An arginine in a loop near the target's N terminus marked the site, between a proline-containing stretch of that loop and a helix rich in charged side chains. The target was a HigA family addiction module antitoxin from an unclassified Caballeronia, possibly a single domain of it, and the binder was an antibody Fv. All structures and binding effects described here were computed, and none was measured.

Target sequence: MQTHPARTPGTALKDLLEKNQLKQSEAAKKLEISEALLSLMIKDKARITTDMAVKIERVIGGSADQLVYPQLVADLAKAREAA

Starting design: VH: DVQLQESGPSLVKPSQTLSLTCSVTGDVASYSAWSWIRKFPGNRLEYMGYVYYAGVTFYNPSLKSRISITRDTSKNQYYLDLNSVTTEDTATYYCANDNFEYWGQGTLVTVSA VL: DIVLTQSPATLSVTPGNSVSLSCRASQSINDDLHWYQQKSHESPRLLIKYANILQSGIPSRFSGSGSGTDFTLSINSVETEDFGMYFCQQTITLPLTFGGGTKLEIK

Predicted starting complex, target first:
């Protein structure tokens, strides 16, 4: 597991869908979310919650850690800037 | 889809700082990290580092802290600074998005007295 | 750093024949191995992600296989536009690294 990601969470999710040959519409249906929300997550404009990351891992595959750890790194950087 | 373009001087003298700009247009908001890669004479590729949307960076240790990657998100511009260059830094410099699906055209920088 | 060793360094082929290009990693990189084509005076073009996922717009004569340390890019029935450099890249561990390349040239 990388300590600093080369990929964003959105890119990792996009790659995971490609590995599973899933269109966004199919993935959204499997995850029981809107296509709009899925698109926002892929674009790094909506957070992937830990619950959602585990759901993605369970339903589609991949690693929830690869989605969550880059978000944590970014969150800490933003928090440090605000201080 | 995004388009990337590198710009900056094509000739830099030894000991100076090499400074390049990656200008990004198109669906920029779909991508959160931007990388710099260089290709030496002889076709060897070296990953230099990235900047993440929150300002987090990674720099290849091979560059011995000579490298700085910064951003101006209001302009969608990403900057590479490489200090104390030598002739061994002569290369074609590329910027790319986080999954390397999109690359700039590359810009050749020659380091020469 | 993870070293990617590509072989052969140069591969001469007559159009219409098939070829295989090798990339070997100094340690396991699972399937985090990607293949690029680069022609003279062009930027790299992503062909295959994660060892075997063919990218949109890439002809189906290209395919990839392997996992762990041994990876192969295959080109079935090489066409004249396929000549150029081919690079592999790993993205499992920072710094990201590239192989030394294989030059595919006309025999």
């Amino acid at each position: 597991m990388q300590t600093h990601p080369a990929r964003t969470p959105g890119t990792a999710l996009k790659d995971l869908l490609e590995k599973n040959q899933l269109k966004q519409s199919e993935a959204a249906k499997k995850l029981e979310i809107s296509e709009a929300l899925l698109s926002l997550m892929i674009k790094d404009k909506a957070r992937i919650t830990t619950d959602m990351a585990v759901k993605i891992e369970r339903v589609i595959g991949g690693s929830a850690d690869q989605l969550v750890y880059p978000q944590l790194v970014a969150d800490l950087a933003k928090a440090r800037e605000a201080a | 889809d995004v388009q990337l373009q590198e710009s900056g001087p094509s000739l830099v003298k030894p000991s100076q700082t090499l400074s390049l700009t990656c200008s990004v247009t198109g669906d920029v908001a779909s991508y959160s990290a931007w990388s710099w890669i260089r290709k030496f004479p002889g076709n060897r590729l070296e990953y230099m580092g990235y900047v993440y949307y929150a300002g987090v960076t990674f720099y290849n240790p091979s560059l011995k802290s000579r490298i700085s990657i910064t951003r101006d998100t209001s302009k969608n511009q990403y900057y590479l600074d490489l200090n104390s260059v030598t002739t061994e830094d002569t290369a074609t410099y590329y910027c790319a998005n986080d999954n390397f699906e999109y690359w700039g055209q590359g810009t050749l920088v020659t380091v020469s007295a | 750093d993870i070293v990617l060793t590509q072989s052969p360094a140069t591969l001469s082929v007559t159009p219409g024949n098939s070829v295989s290009l090798s990339c070997r990693a100094s340690q396991s990189i699972n399937d985090d191995l990607h293949w690029y084509q680069q022609k003279s005076h062009e930027s790299p073009r992503l062909l295959i992600k994660y060892a075997n996922i063919l990218q949109s717009g890439i002809p189906s004569r290209f395919s990839g296989s392997g996992s762990g340390t041994d990876f192969t890019l295959s080109i079935n029935s090489v066409e004249t536009e396929d000549f150029g450099m081919y690079f592999c890249q790993q993205t499992i561990t920072l710094p990201l690294t590239f192989g030394g390349g294989t030059k595919l040239e006309i025999k």

Residues were numbered sequentially along each chain, without an antibody numbering scheme. Each round was compared with the parent, the best design up to that point.

Round 1 combined heavy-chain aspartate 98 to asparagine, in CDR-H3, with light-chain tyrosine 50 to glutamate, in CDR-L2. The calculation disfavored the pair, and the starting design remained the parent. Asp98 had hydrogen-bonded to the target's Thr8 and Thr11, while Tyr50 had lain against its Arg7, Asp15 and Lys19, hydrogen-bonding to the arginine and aspartate. The variant had no reliable pose to inspect. Trading the ring for an acid beside target Asp15 may have been costly, but neither substitution was isolated.

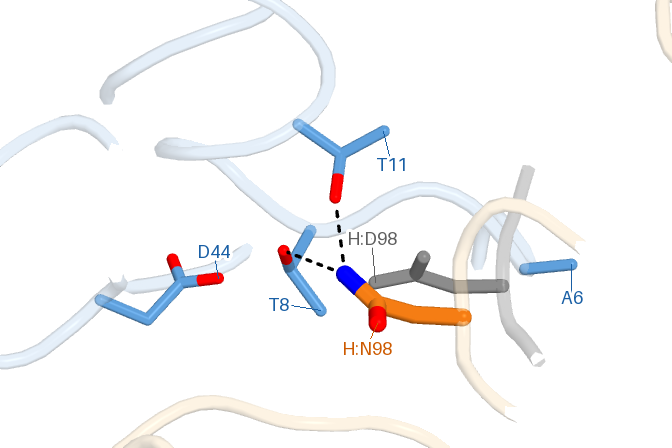
Heavy-chain aspartate 98 to asparagine near target Thr8, Thr11 and Asp44, with the old side chain gray, the new one orange and target residues blue. Throughout, dashed lines are the polar contacts of just the one model drawn; only those that persist from model to model count as bonds in the text.

Round 2 changed heavy-chain serine 32 to arginine, in CDR-H1, and light-chain leucine 94 to isoleucine, in CDR-L3. Predicted affinity was lower, and both were dropped. The small serine had sat against target Thr8 and hydrogen-bonded to Asp44, and the leucine had rested on target His4. An arginine could in principle pair with Asp44, but the complex could not be modelled confidently, so the cause stayed unknown.

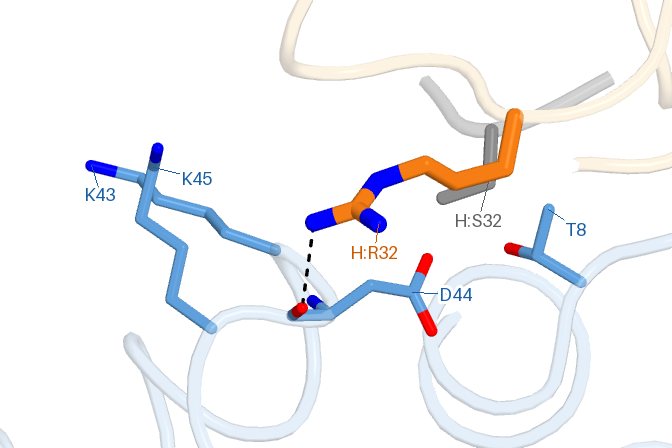
Heavy-chain serine 32 to arginine, with target Thr8, Lys43, Asp44 and Lys45.

In round 3, light-chain aspartate 31 to tyrosine, in CDR-L1, came with light-chain threonine 93 to histidine, in CDR-L3. This pair was disfavored by the calculation and discarded. Asp31 had formed a salt bridge with target Lys19, whereas Thr93 had made no lasting contact. Removing the charge was a plausible cause, though the placement of the variant was too uncertain to check.

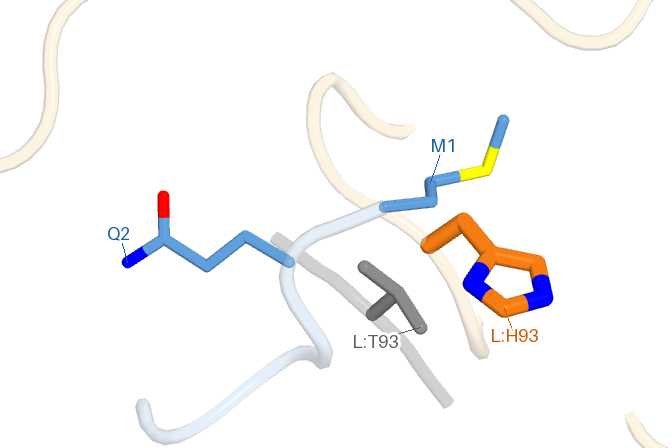
Light-chain threonine 93 to histidine, with target Met1 and Gln2.

Round 4 paired heavy-chain alanine 29 to glutamate, in CDR-H1, with light-chain threonine 91 to serine, in CDR-L3. Predicted affinity was much higher, and this design became the parent. Ala29 had only grazed the target's Lys43 and Lys45, but the longer, acidic glutamate formed a salt bridge with Lys45. Thr91 had no consistent partner, while serine hydrogen-bonded to target Arg7 through both backbone and side chain, perhaps because losing a methyl group allowed a closer approach. Heavy-chain Tyr52 and Tyr53 also gained packing along the target's N-terminal loop, and heavy-chain Tyr50 and Asn99 lost some packing. The gain could not be divided between the substitutions.

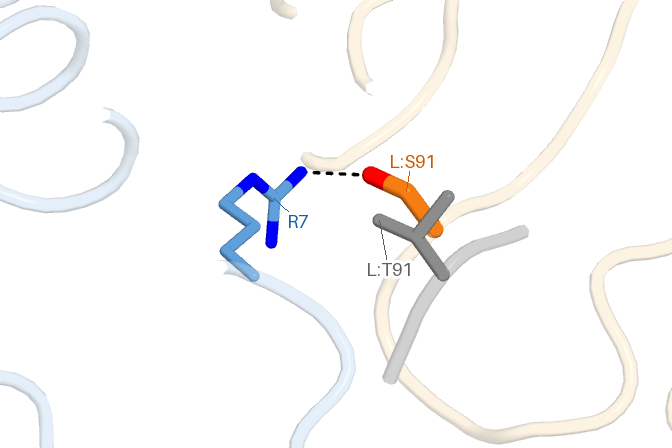
Light-chain threonine 91 to serine, with target Arg7.

Round 5 took heavy-chain asparagine 99 to leucine, in CDR-H3, and predicted affinity was lower. In the parent, the asparagine hydrogen-bonded to target Asp15. Leucine lay against target Thr11 instead and had no side-chain donor for the carboxylate. The polar contact was apparently worth more than the packing, and Asn99 stayed.

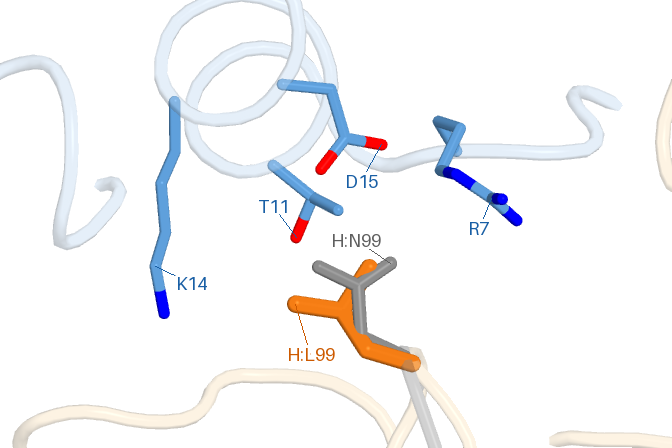
Heavy-chain asparagine 99 to leucine, with target Arg7, Thr11, Lys14 and Asp15.

Round 6 changed light-chain aspartate 32 to glutamate, in CDR-L1. The calculation favored it, and it joined the parent. The aspartate had merely brushed target Lys19, while glutamate formed a salt bridge with target Arg7. The charge was unchanged, so the reach of one extra methylene probably made the difference, outweighing the loss of the hydrogen bond from light-chain Tyr50 to that arginine.

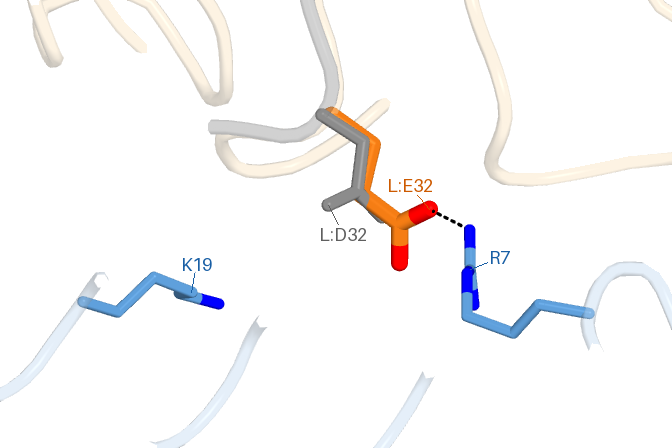
Light-chain aspartate 32 to glutamate, with target Arg7 and Lys19.

Round 7 combined heavy-chain tyrosine 50 to asparagine, in CDR-H2, with light-chain leucine 94 to arginine. Predicted affinity was far lower, and neither was kept. The tyrosine had packed against target Pro5 and hydrogen-bonded to its backbone, whereas the shorter asparagine held no stable contact. Arginine preserved the leucine's packing on target His4 and Ala6 and made its own bond to the Pro5 backbone. Elsewhere, light-chain Ser91 lost its backbone bond to target Arg7, while light-chain Tyr50 regained a bond to it. The missing ring was a reasonable suspect, but the arginine could not be cleared.

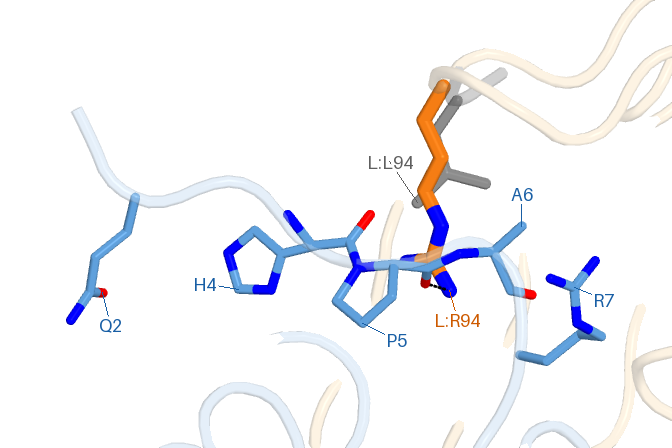
Light-chain leucine 94 to arginine, with target His4, Pro5, Ala6 and Arg7.

In round 8, heavy-chain tyrosine 52 to tryptophan, in CDR-H2, gave higher predicted affinity and was carried forward. Tyrosine had touched target Pro5, Thr8 and Ala74 and hydrogen-bonded to the backbone of Pro70. Tryptophan gave up that bond but extended the packing to target Arg7, Pro70 and Val73, spanning the N-terminal loop and the C-terminal helix. The broader ring seemed to suit this largely nonpolar surface, even though neighboring heavy-chain Tyr53 lost contact with target Pro9 and Ala74.

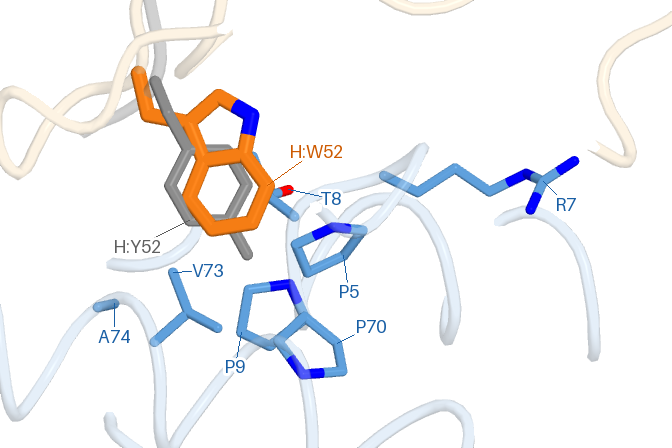
Heavy-chain tyrosine 52 to tryptophan, with target Pro5, Arg7, Thr8, Pro70, Val73 and Ala74.

Round 9 changed heavy-chain aspartate 98 to threonine. Predicted affinity was about the same, so the parent stood. The aspartate had packed against and hydrogen-bonded to target Thr11, while threonine only skimmed target Ala6. That bond evidently added little on balance, perhaps because it was offset by the cost of removing a carboxylate from water.

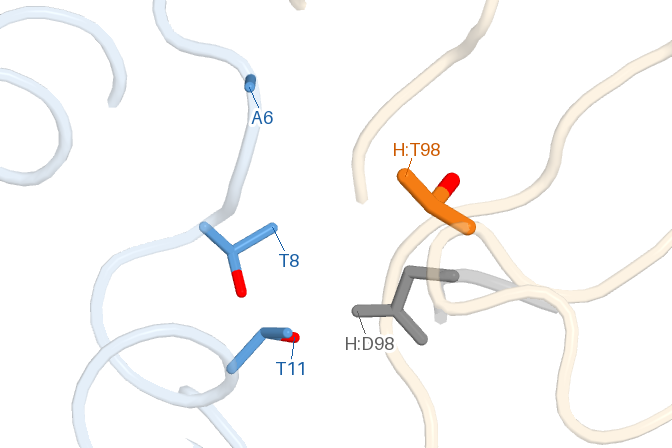
Heavy-chain aspartate 98 to threonine, with target Ala6, Thr8 and Thr11.

Round 10 tested light-chain leucine 94 to asparagine, which the calculation neither favored nor disfavored. Leucine had covered target Gln2, His4 and Ala6, whereas the amide hydrogen-bonded to the backbone of His4 and Pro5. Heavy-chain Thr57 meanwhile lost its backbone bond to target His4. Polar contacts and packing seemed to trade evenly here, and the leucine was retained.

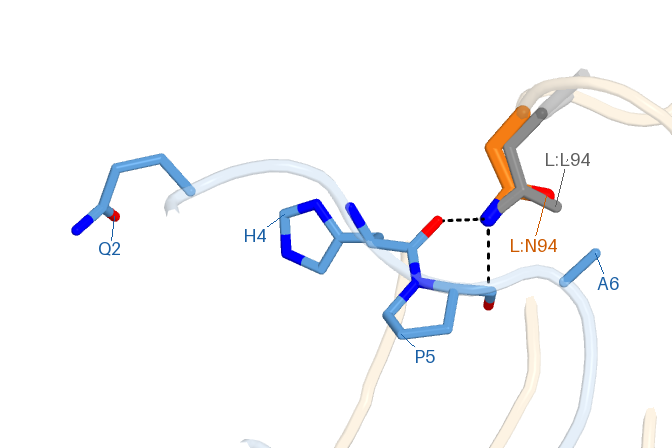
Light-chain leucine 94 to asparagine, with target Gln2, His4, Pro5 and Ala6.

Round 11 introduced heavy-chain glutamate 29 to lysine and heavy-chain serine 32 to lysine. The calculation disfavored them, leaving the parent unchanged. Lys29 lost the salt bridge to target Lys45 and put a like charge near it. Lys32 replaced the serine's hydrogen bond to target Asp44 with a salt bridge, bonded to target Thr11 and the Ile42 backbone, and packed against Thr8, Gly10 and Lys43. Heavy-chain Trp52 also slipped off target Ala74. The charge reversal may have outweighed the new contacts, although fitting a lysine at position 32 could have had its own cost.

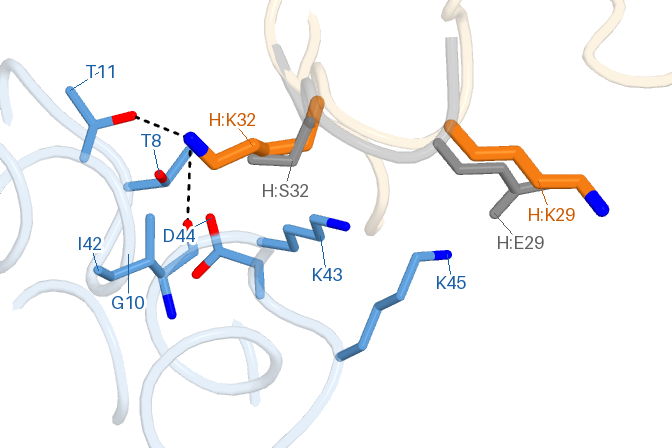
Heavy-chain serine 32 to lysine and glutamate 29 to lysine, with target Thr11, Ile42, Lys43, Asp44 and Lys45.

In round 12, heavy-chain tyrosine 53 to threonine, in CDR-H2, left predicted affinity essentially level and was not adopted. The tyrosine had leaned on target Thr8 and Asp44, and threonine made no persistent contact. Heavy-chain Trp52 picked up target Pro9, while heavy-chain Ala54 lost Ala74. The ring at position 53 appeared dispensable, possibly because the tryptophan compensated.

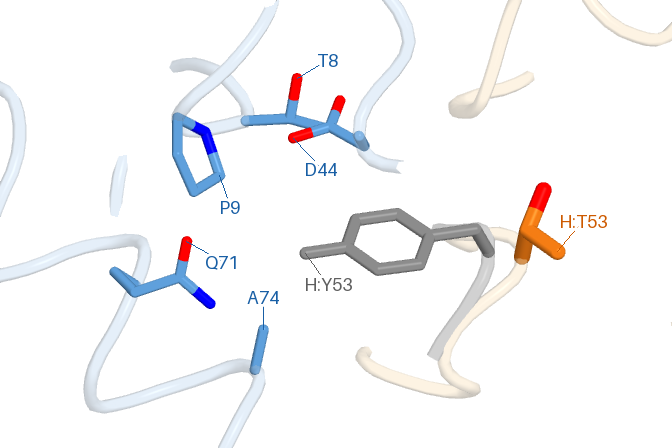
Heavy-chain tyrosine 53 to threonine, with target Thr8, Pro9, Asp44 and Ala74.

Round 13 took heavy-chain valine 56 to isoleucine, also in CDR-H2. The calculation showed no clear preference, and valine stayed. Valine had touched target Val73, and isoleucine reached Ala74 and Ala77 as well. However, heavy-chain Trp52 and Ala54 both lost contact with Ala74, so the extra carbon probably just redistributed packing along the helix.

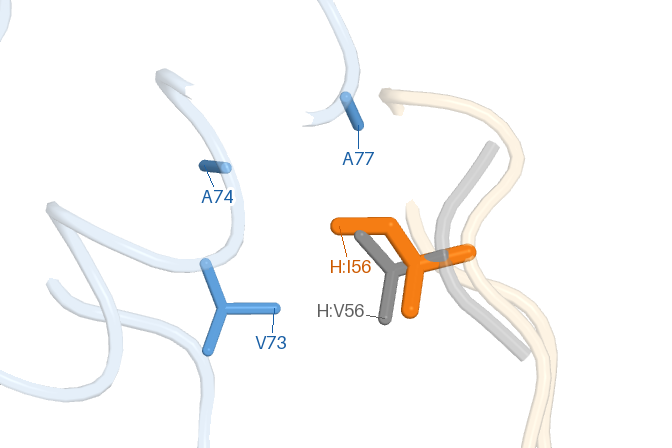
Heavy-chain valine 56 to isoleucine, with target Val73, Ala74 and Ala77.

Round 14 combined heavy-chain glutamate 29 to tyrosine with light-chain leucine 94 to asparagine. The pair was strongly disfavored by the calculation and set aside. The salt bridge to target Lys45 gave way to glancing contact with Lys43 and Lys45. Asn94 touched only target Ala6, without the backbone bonds of round 10, and heavy-chain Trp52 lost target Pro5. Because the asparagine alone had been neutral in this same parent, the drop pointed to replacing Glu29, either by itself or through the combination.

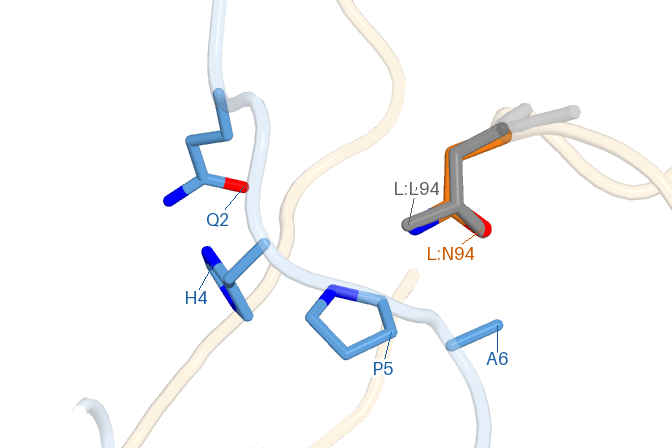
Light-chain leucine 94 to asparagine, with target Gln2, His4, Pro5 and Ala6.

Round 15 changed heavy-chain tryptophan 52 to asparagine. Predicted affinity was much lower, and the tryptophan remained. The small amide kept none of the ring's packing across the target's loop and helix. Heavy-chain Tyr50 gained packing on target Pro5 and Ala6, but heavy-chain Thr57 and Phe58 let go of target His4. Together with round 8, this suggested that a broad aromatic surface at position 52 supported the surrounding interface too.

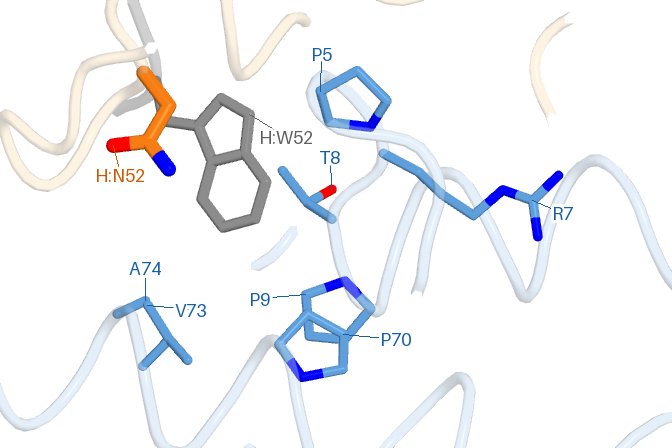
Heavy-chain tryptophan 52 to asparagine, with target Pro5, Arg7, Thr8, Pro70, Val73 and Ala74.

Round 16 changed heavy-chain serine 30 to aspartate, in CDR-H1. Predicted affinity hardly moved, and the parent was kept. Serine had scarcely reached target Lys43, while aspartate packed against it and formed a salt bridge. The contacts did not explain the lack of gain, though ion pairs exposed to water often contribute little.

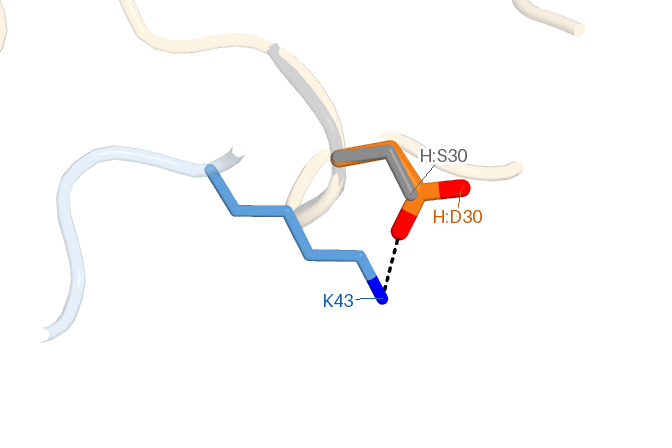
Heavy-chain serine 30 to aspartate, with target Lys43.

The best design overall was the one from round 8. It carried heavy-chain alanine 29 to glutamate and tyrosine 52 to tryptophan, with light-chain aspartate 32 to glutamate and threonine 91 to serine. Its interface was modelled with confidence, and its predicted affinity was far higher than at the start.

Final design: VH: DVQLQESGPSLVKPSQTLSLTCSVTGDVESYSAWSWIRKFPGNRLEYMGYVWYAGVTFYNPSLKSRISITRDTSKNQYYLDLNSVTTEDTATYYCANDNFEYWGQGTLVTVSA VL: DIVLTQSPATLSVTPGNSVSLSCRASQSINDELHWYQQKSHESPRLLIKYANILQSGIPSRFSGSGSGTDFTLSINSVETEDFGMYFCQQSITLPLTFGGGTKLEIK

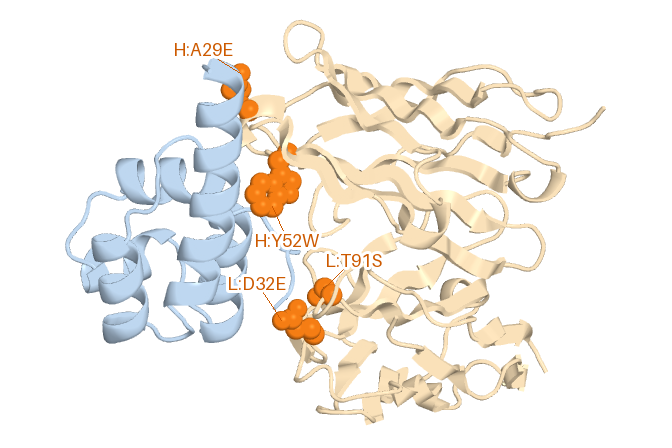
The whole final complex, with the target pale blue, the binder pale orange and side chains that differ from the start as orange spheres.

The predictions favored a large aromatic at heavy-chain 52, spanning the target's Pro5, Thr8, Pro70 and Val73, and a glutamate at light-chain 32 long enough to reach target Arg7. They also favored a hydrogen-bonding side chain at heavy-chain 99 facing target Asp15. An acid at heavy-chain 29 for target Lys45 and a serine at light-chain 91 for Arg7 were favored as a pair, with later rounds lending support to the acid. Both Tyr50 residues, light-chain Asp31 and heavy-chain Ser32 seemed prudent to keep, although they were changed only in pairs. Heavy-chain 30, 53, 56 and 98 and light-chain 94 each tolerated a substitution without predicted gain. The changes to avoid, by these predictions, were a small polar residue at heavy-chain 52, a nonpolar one at heavy-chain 99 and, probably, loss of the negative charge facing target Lys45.